Side-chain changes in a nanobody modelled against a bacterial reactive intermediate/imine deaminase

The starting design was a 114-residue nanobody (VHH), modelled against a helical face and an adjoining loop of a bacterial reactive intermediate/imine deaminase. All structures and changes in binding described here were computed, and none was measured. Residues are numbered sequentially along each chain, not by an antibody scheme.

Target sequence: MEHRSPPASPALPFNDAVRSGDMRYVAGHLGIDPKTGSVPSDPEAEARLLMGAVQRTLERAGFTMDDFVSVTVYCTDLGLYDAFNKIYAGYFHGPHPARAFIGVGELLRGARFEVQGVAQKTARH

Starting nanobody sequence: DVQLQESGGGLVQAGGSLRLSCAASGSILSLAAVGWWRQAPGKEREFVARIIIEDSTSLADSVKGRFTISIDSAENTLALQMNRLKPEDTAVYYCFATDGTRYWGQGTQVTVSS

Here is the predicted structure of the unmutated complex.
């Protein structure tokens, strides 16, 4: 098993992502504004920070967003579904991955969205 | 529902330049992403360039340093400046946009003669 886990917060008991062969298992990410250390008041701004962070985690490992095969979105207010989808769609230019969009009671740091997923490198012939 | 119309295609000699433009029926800056794809005869449609609104710009490796993508917010148009064109750039170029739904223009032909 090959691991490429940047130490974003070395005290935490998990990695931002784990690689196994051609697969990349991406941990849950939140849309935290690095300037304030908190979630933006605008849900679309939160979604951009979240999706941008996921993109950077994949790119550091040599994957792209279009390598996702499975994505799970956790959301504290399902009324935000359309607003999230608008932002989310901008991060893919190939086929969309399989996805679940799940209502939850609460996320850490007062976040409205959290994303995790599994990516797979397409093998070359 | 967003309607896209490309213009600026044509015939150009290798080493030349073209500027493609794409008009959109709604505000481009209110979209999630906009970009350009191309399709050469007998090949699959391939990515050329993309702007993720308020985030980032990406270009395919084959066009980096030669092509520039930009938005003219006053004219509400997406542009692709293509410099140092090669015969391999010959294709139909499509404007692309998304707001959750994906929208495509009808395409404009670019032909680069050797």

In CDR1, S30 made a backbone hydrogen bond to target K86, A32 lay against that lysine, and A33 covered target G90. In CDR2, I52 rested on target G90 and Y91, E54 formed a salt bridge with target R48, and D55 both lay against and hydrogen-bonded to target Y91. Framework residues W37 and F47 met target H93. From CDR3, R102 hydrogen-bonded to the backbone of target F92 and G94, and also to target H96, against which it lay. This design served as the current lead at the outset, and each mutant was built from and compared with the lead of the time.

The first mutant carried T98→V in CDR3, and its predicted affinity fell. T98 had only grazed target A89 and G90. Valine keeps the branched shape of threonine but replaces its hydroxyl with a methyl group, a seemingly reasonable match for that small nonpolar patch. The mutant could not be placed reliably on the target, however, and the sparse original contacts did not explain why.

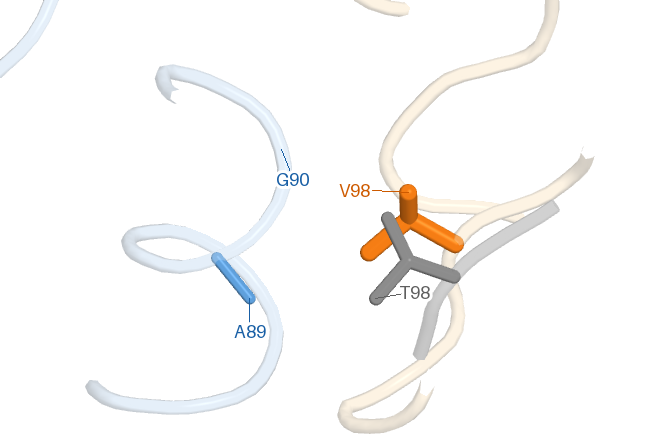
T98→V is shown near target A89 and G90, with the old side chain in gray, the new one in orange and target residues in blue. These views use one predicted model apiece and draw its polar contacts as dashes; some don't hold up in repeat predictions, and the text doesn't count them.

The combination of R50→Q and D55→M in CDR2 with G100→W in CDR3 was predicted to destabilize the complex severely. R50 had been in loose contact with target Q55 and G90 through H93, while G100 had skirted target N85, K86 and A89. Methionine could not be expected to reproduce the hydrogen bond from D55 to target Y91, and tryptophan added a large ring where there had been no side chain. No dependable binding mode emerged, and the loss could not be assigned to any one change.

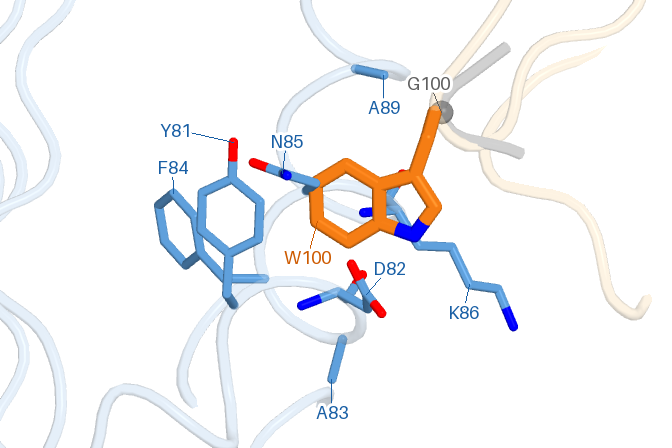
G100→W is shown beside target Y81 through K86 and A89, with the mutant laid onto the lead's pose.

D99→S, in CDR3, had a negative predicted effect. The aspartate had made only marginal contact with target K86, and the position of the mutant on the target was uncertain. Removing a negative charge near a lysine may have cost some attraction, although the lead had no salt bridge there.

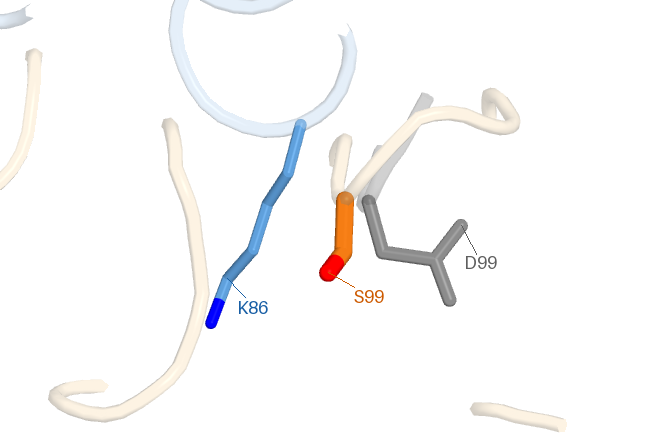
D99→S is shown with target K86.

With I53→L, D55→L and R102→Q together, predicted affinity fell sharply. I53 had merely brushed target R48, but the other two residues had supplied hydrogen bonds, D55 to target Y91 and R102 to the target loop from F92 to H96. Leucine has no side-chain hydrogen-bonding group, and glutamine lacks the reach and charge of arginine. Either loss could have contributed to the absence of a well-defined complex.

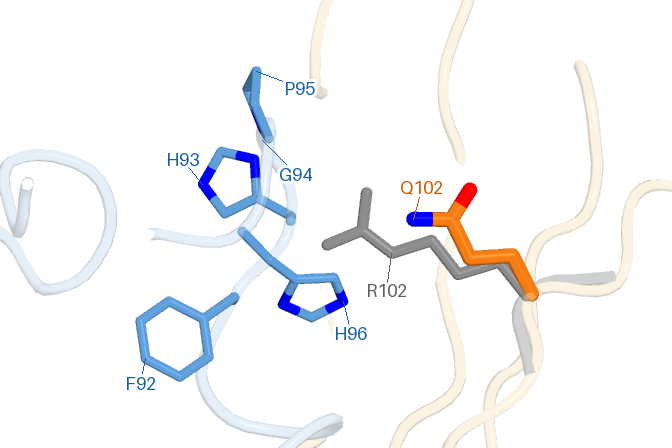
R102→Q is shown with target F92 through H96, with the mutant superimposed on the lead's pose.

The single change D55→R was expected to reduce affinity greatly. It replaced the short acidic partner of target Y91 with a long cation, close to a target helix that already carried R48 and R56. The mutant's placement was unresolved, but crowding and charge repulsion were both plausible causes.

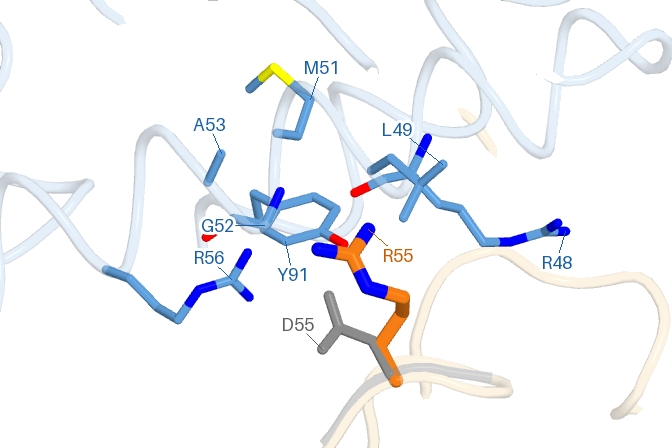
D55→R is shown on the lead's pose among target residues including R48, G52, R56 and Y91.

For the mutant combining E54→G, D99→G and G100→T, the predicted effect was strongly negative. It removed the carboxylate paired with target R48 and the one near target K86, and put a branched side chain beside target N85, K86 and A89. The new glycines may also have loosened CDR2 and CDR3. Without a trustworthy model of the complex, these possibilities could not be separated.

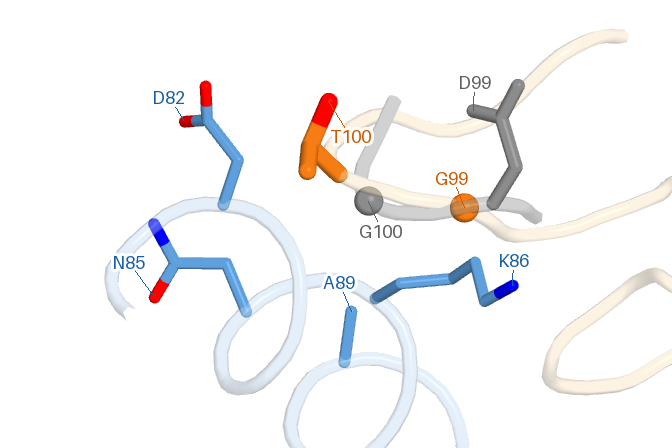
G100→T and D99→G are shown near target D82, N85, K86 and A89.

G100→S alone was predicted to destabilize the complex markedly. Although G100 had made little contact with target N85, K86 and A89, even this small addition left no convincing bound arrangement. The result suggested that CDR3 needed either the close approach or the backbone conformations that glycine permits.

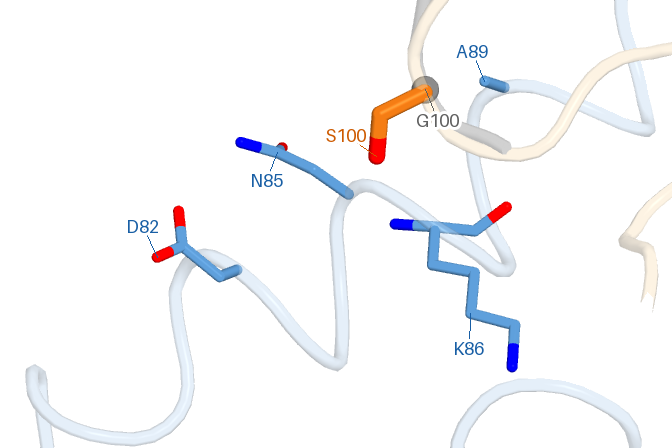
G100→S is shown near target D82, N85, K86 and A89.

When A33→S, E54→G and T98→V were introduced together, predicted affinity dropped steeply. Serine brought a hydroxyl to the nonpolar contact with target G90, glycine removed the salt bridge to target R48, and valine altered the light contact with target A89 and G90. The mutant's orientation remained uncertain. Since T98→V alone had carried a smaller penalty, one or both of the other changes probably added to it.

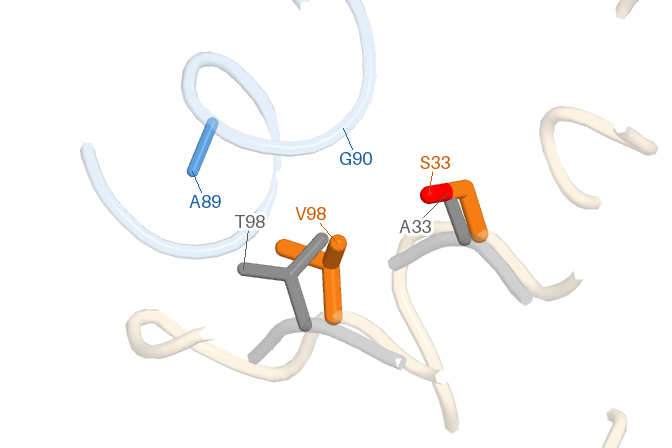
T98→V and A33→S are shown with target A89 and G90.

A mutant bearing A33→H, I52→Q and G100→Q also had a strongly negative predicted effect. A33 and I52 had covered target G90, with I52 extending to target Y91, and both became polar. Histidine at 33 and glutamine at 100 also demanded more room. No reliable complex was obtained, and the added side chain at 100 might have been enough to account for that.

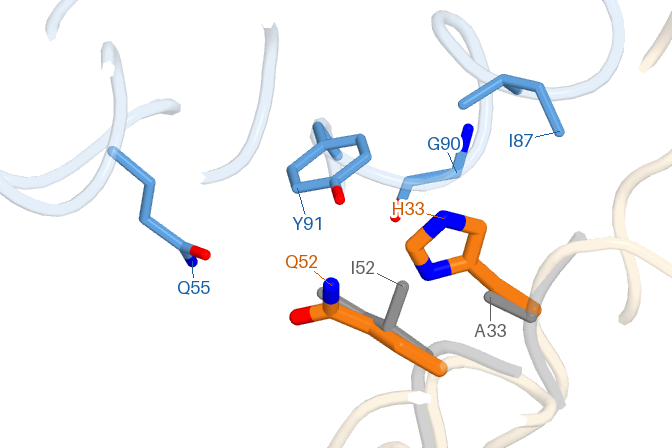
I52→Q and A33→H are shown with target Q55, I87, G90 and Y91.

The combination of R50→K, T98→V and D99→S was expected to enhance affinity. Where R50 had been only loosely engaged, K50 hydrogen-bonded to the backbone of target G90 and F92. Its compact ammonium group is well suited to the carbonyls exposed where a helix ends. V98 settled against target A89 and G90, while S99 remained at the fringe of target K86. Elsewhere, L31 and I53 gained backbone hydrogen bonds to target R48, A32 shifted from target K86 to I87, and E54 lost its contact and salt bridge with target R48.

T98→V and D99→S had each been unfavorable alone, so their effects evidently depended on context. K50 was a plausible source of the gain, but it was never tested by itself. All three changes were carried forward in what became the current lead.

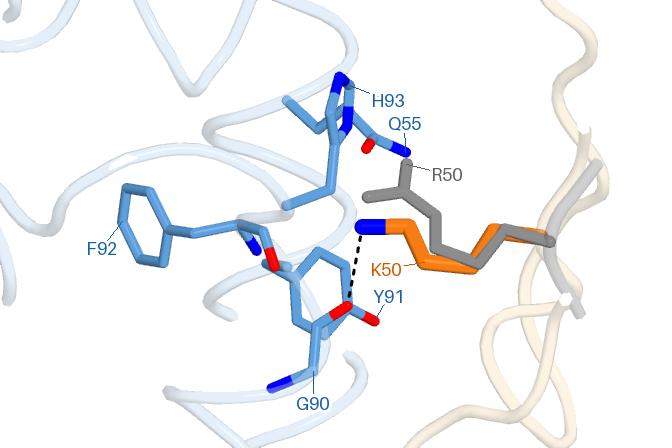
R50→K is shown with target Q55 and G90 through H93.

Introducing D55→T raised predicted affinity further. Like aspartate, threonine lay against target Y91 and hydrogen-bonded to it. S30 gained a backbone hydrogen bond to target R48 and E54 again rested on that arginine, while R102 lost its side-chain contact with target H93 and its bond to the backbone of target G94. Together with the arginine result, this suggested that position 55 suited a short hydrogen-bonding residue and did not need a negative charge. T55 was retained in the current lead.

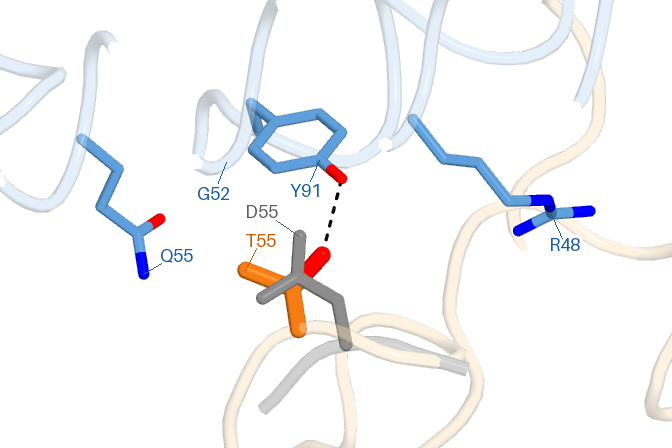
D55→T is shown with target R48, G52, Q55 and Y91.

L29→D, in CDR1, left predicted affinity essentially unchanged. Both leucine and aspartate lay at the outer edge of contact with target R48, and the new carboxylate formed no salt bridge. The position was probably too peripheral for its chemistry to matter much, and L29 was kept.

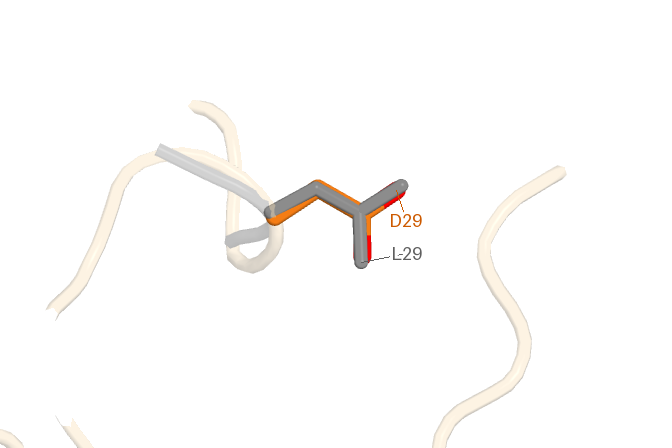
L29→D is shown alone, with no target residue close enough to be drawn.

The predicted effect of G100→D was strongly negative. In the current lead, the backbone of G100 hydrogen-bonded directly to that of target K86. Aspartate might have paired with the lysine side chain, but the mutant found no well-supported position on the target. As with serine, a side chain here probably disturbed the close approach of the two main chains.

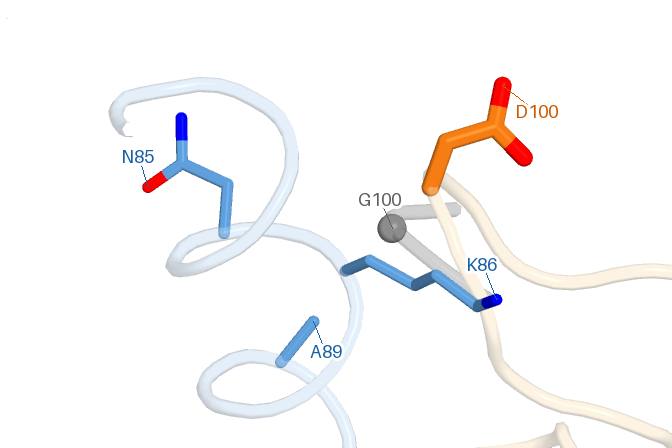
G100→D is shown near target N85, K86 and A89, with the mutant laid onto the lead's pose.

K50→W was predicted to destabilize the complex substantially. The lysine had donated a hydrogen bond to the backbone of target G90, and the mutant had no clear binding mode. A rigid, bulky indole was probably unable to reach that carbonyl as the slender lysine had.

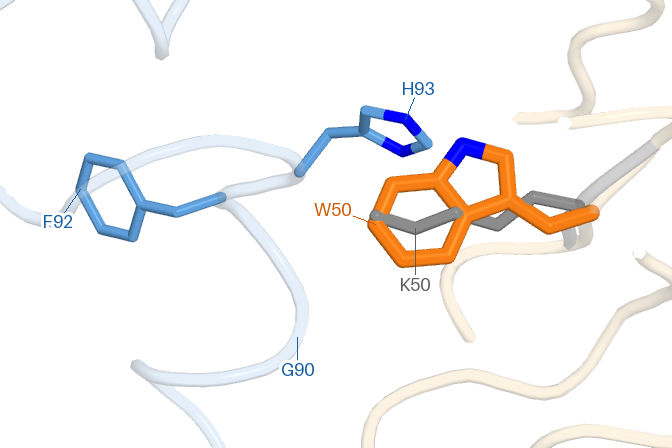
K50→W is shown on the lead's pose with target G90, F92 and H93.

Predicted affinity fell sharply with A32→L in CDR1. The alanine methyl group had sat directly against target I87, and the mutant could not be positioned with any certainty. Although leucine preserved the nonpolar character, its extra bulk probably did not fit between CDR1 and the target helix.

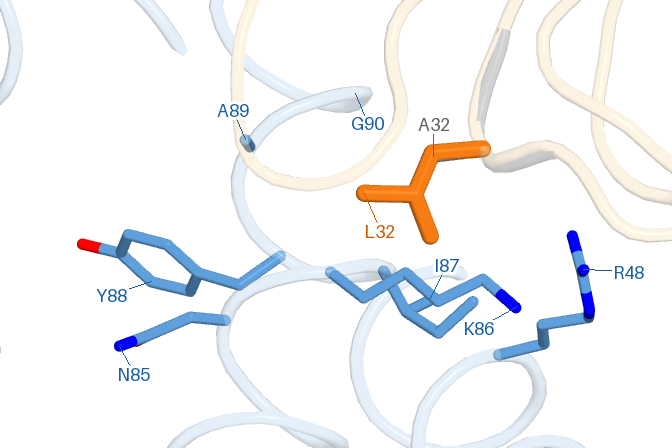
A32→L is shown on the lead's pose with target R48 and N85 through G90.

I53→E, in CDR2, was expected to reduce affinity by a large margin. I53 had rested against target R48, and glutamate offered a complementary charge, yet no credible complex resulted. With target M51 and I87 nearby, the site may have favored a nonpolar side chain and penalized a partly buried carboxylate.

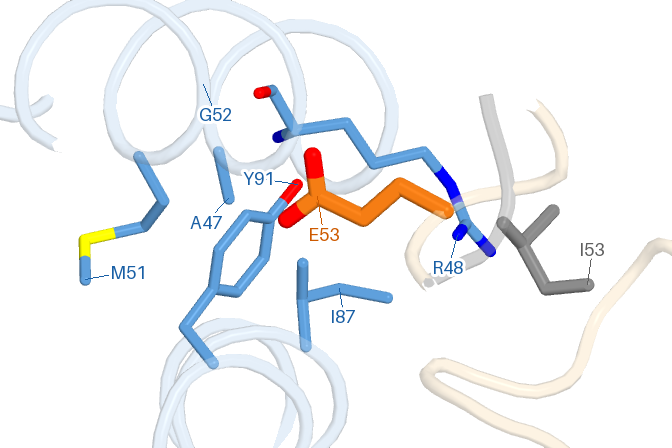
I53→E is shown on the lead's pose among target residues including R48, M51, I87 and Y91.

R102→I had a negative predicted effect. In the current lead, R102 had hydrogen-bonded to the backbone of target H93, whereas I102 made no persistent contact with the target. The shorter, nonpolar side chain could not replace that bond, which probably explained the loss.

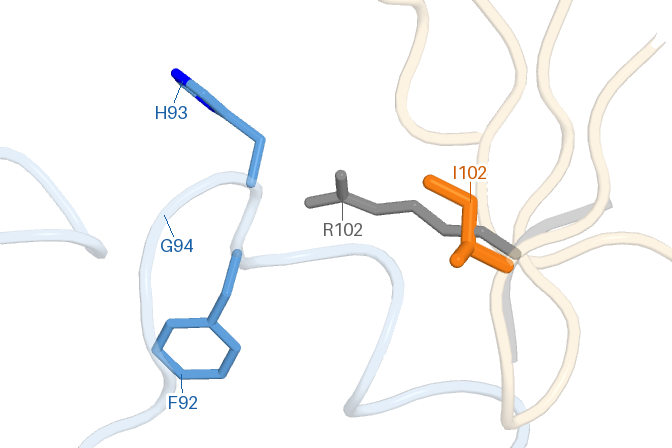
R102→I is shown with target F92, H93 and G94.

The best design overall therefore carried R50→K, D55→T, T98→V and D99→S. Its predicted binding was far better than that of the starting design, although confidence in the modelled interface was only moderate.

Final nanobody sequence: DVQLQESGGGLVQAGGSLRLSCAASGSILSLAAVGWWRQAPGKEREFVAKIIIETSTSLADSVKGRFTISIDSAENTLALQMNRLKPEDTAVYYCFAVSGTRYWGQGTQVTVSS

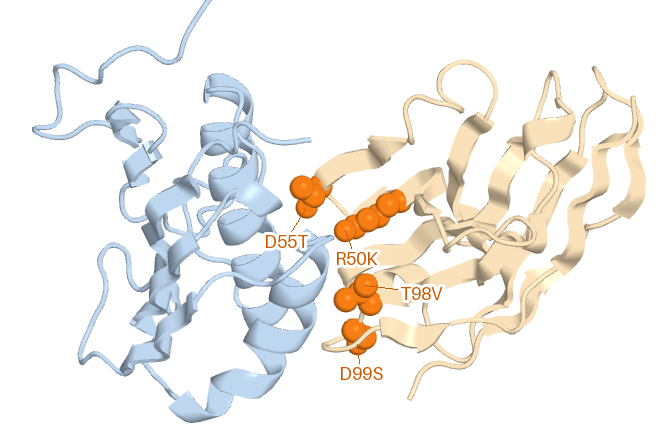
The final complex is shown with the target in pale blue, the nanobody in pale orange and the side chains that differ from the start as orange spheres.

The predictions favored a binder that lay close against target K86 through Y91 and supplied hydrogen-bond donors to the backbone from G90 to H93. The close fit came from binder G100 at target K86, A32 at I87, A33 at G90, and V98 at A89 and G90, while the donors were binder K50 and R102. Target Y91 was best served by nonpolar I52 and short, polar T55 on the binder, and target H93 was flanked by the framework aromatics W37 and F47. Target R48 was held by backbone hydrogen bonds from binder S30 and L31 and by contact with I53 and E54, with no salt bridge required. Binder S56 added a hydrogen bond to target Q55.

On the binder, the predictions argued against any side chain at 100, extra bulk at 32, a large aromatic at 50, a long cation at 55 and a nonpolar replacement at 102. Acidic residues introduced near target R48 or K86 brought no predicted benefit, and V98 and S99 were favored only when combined with K50.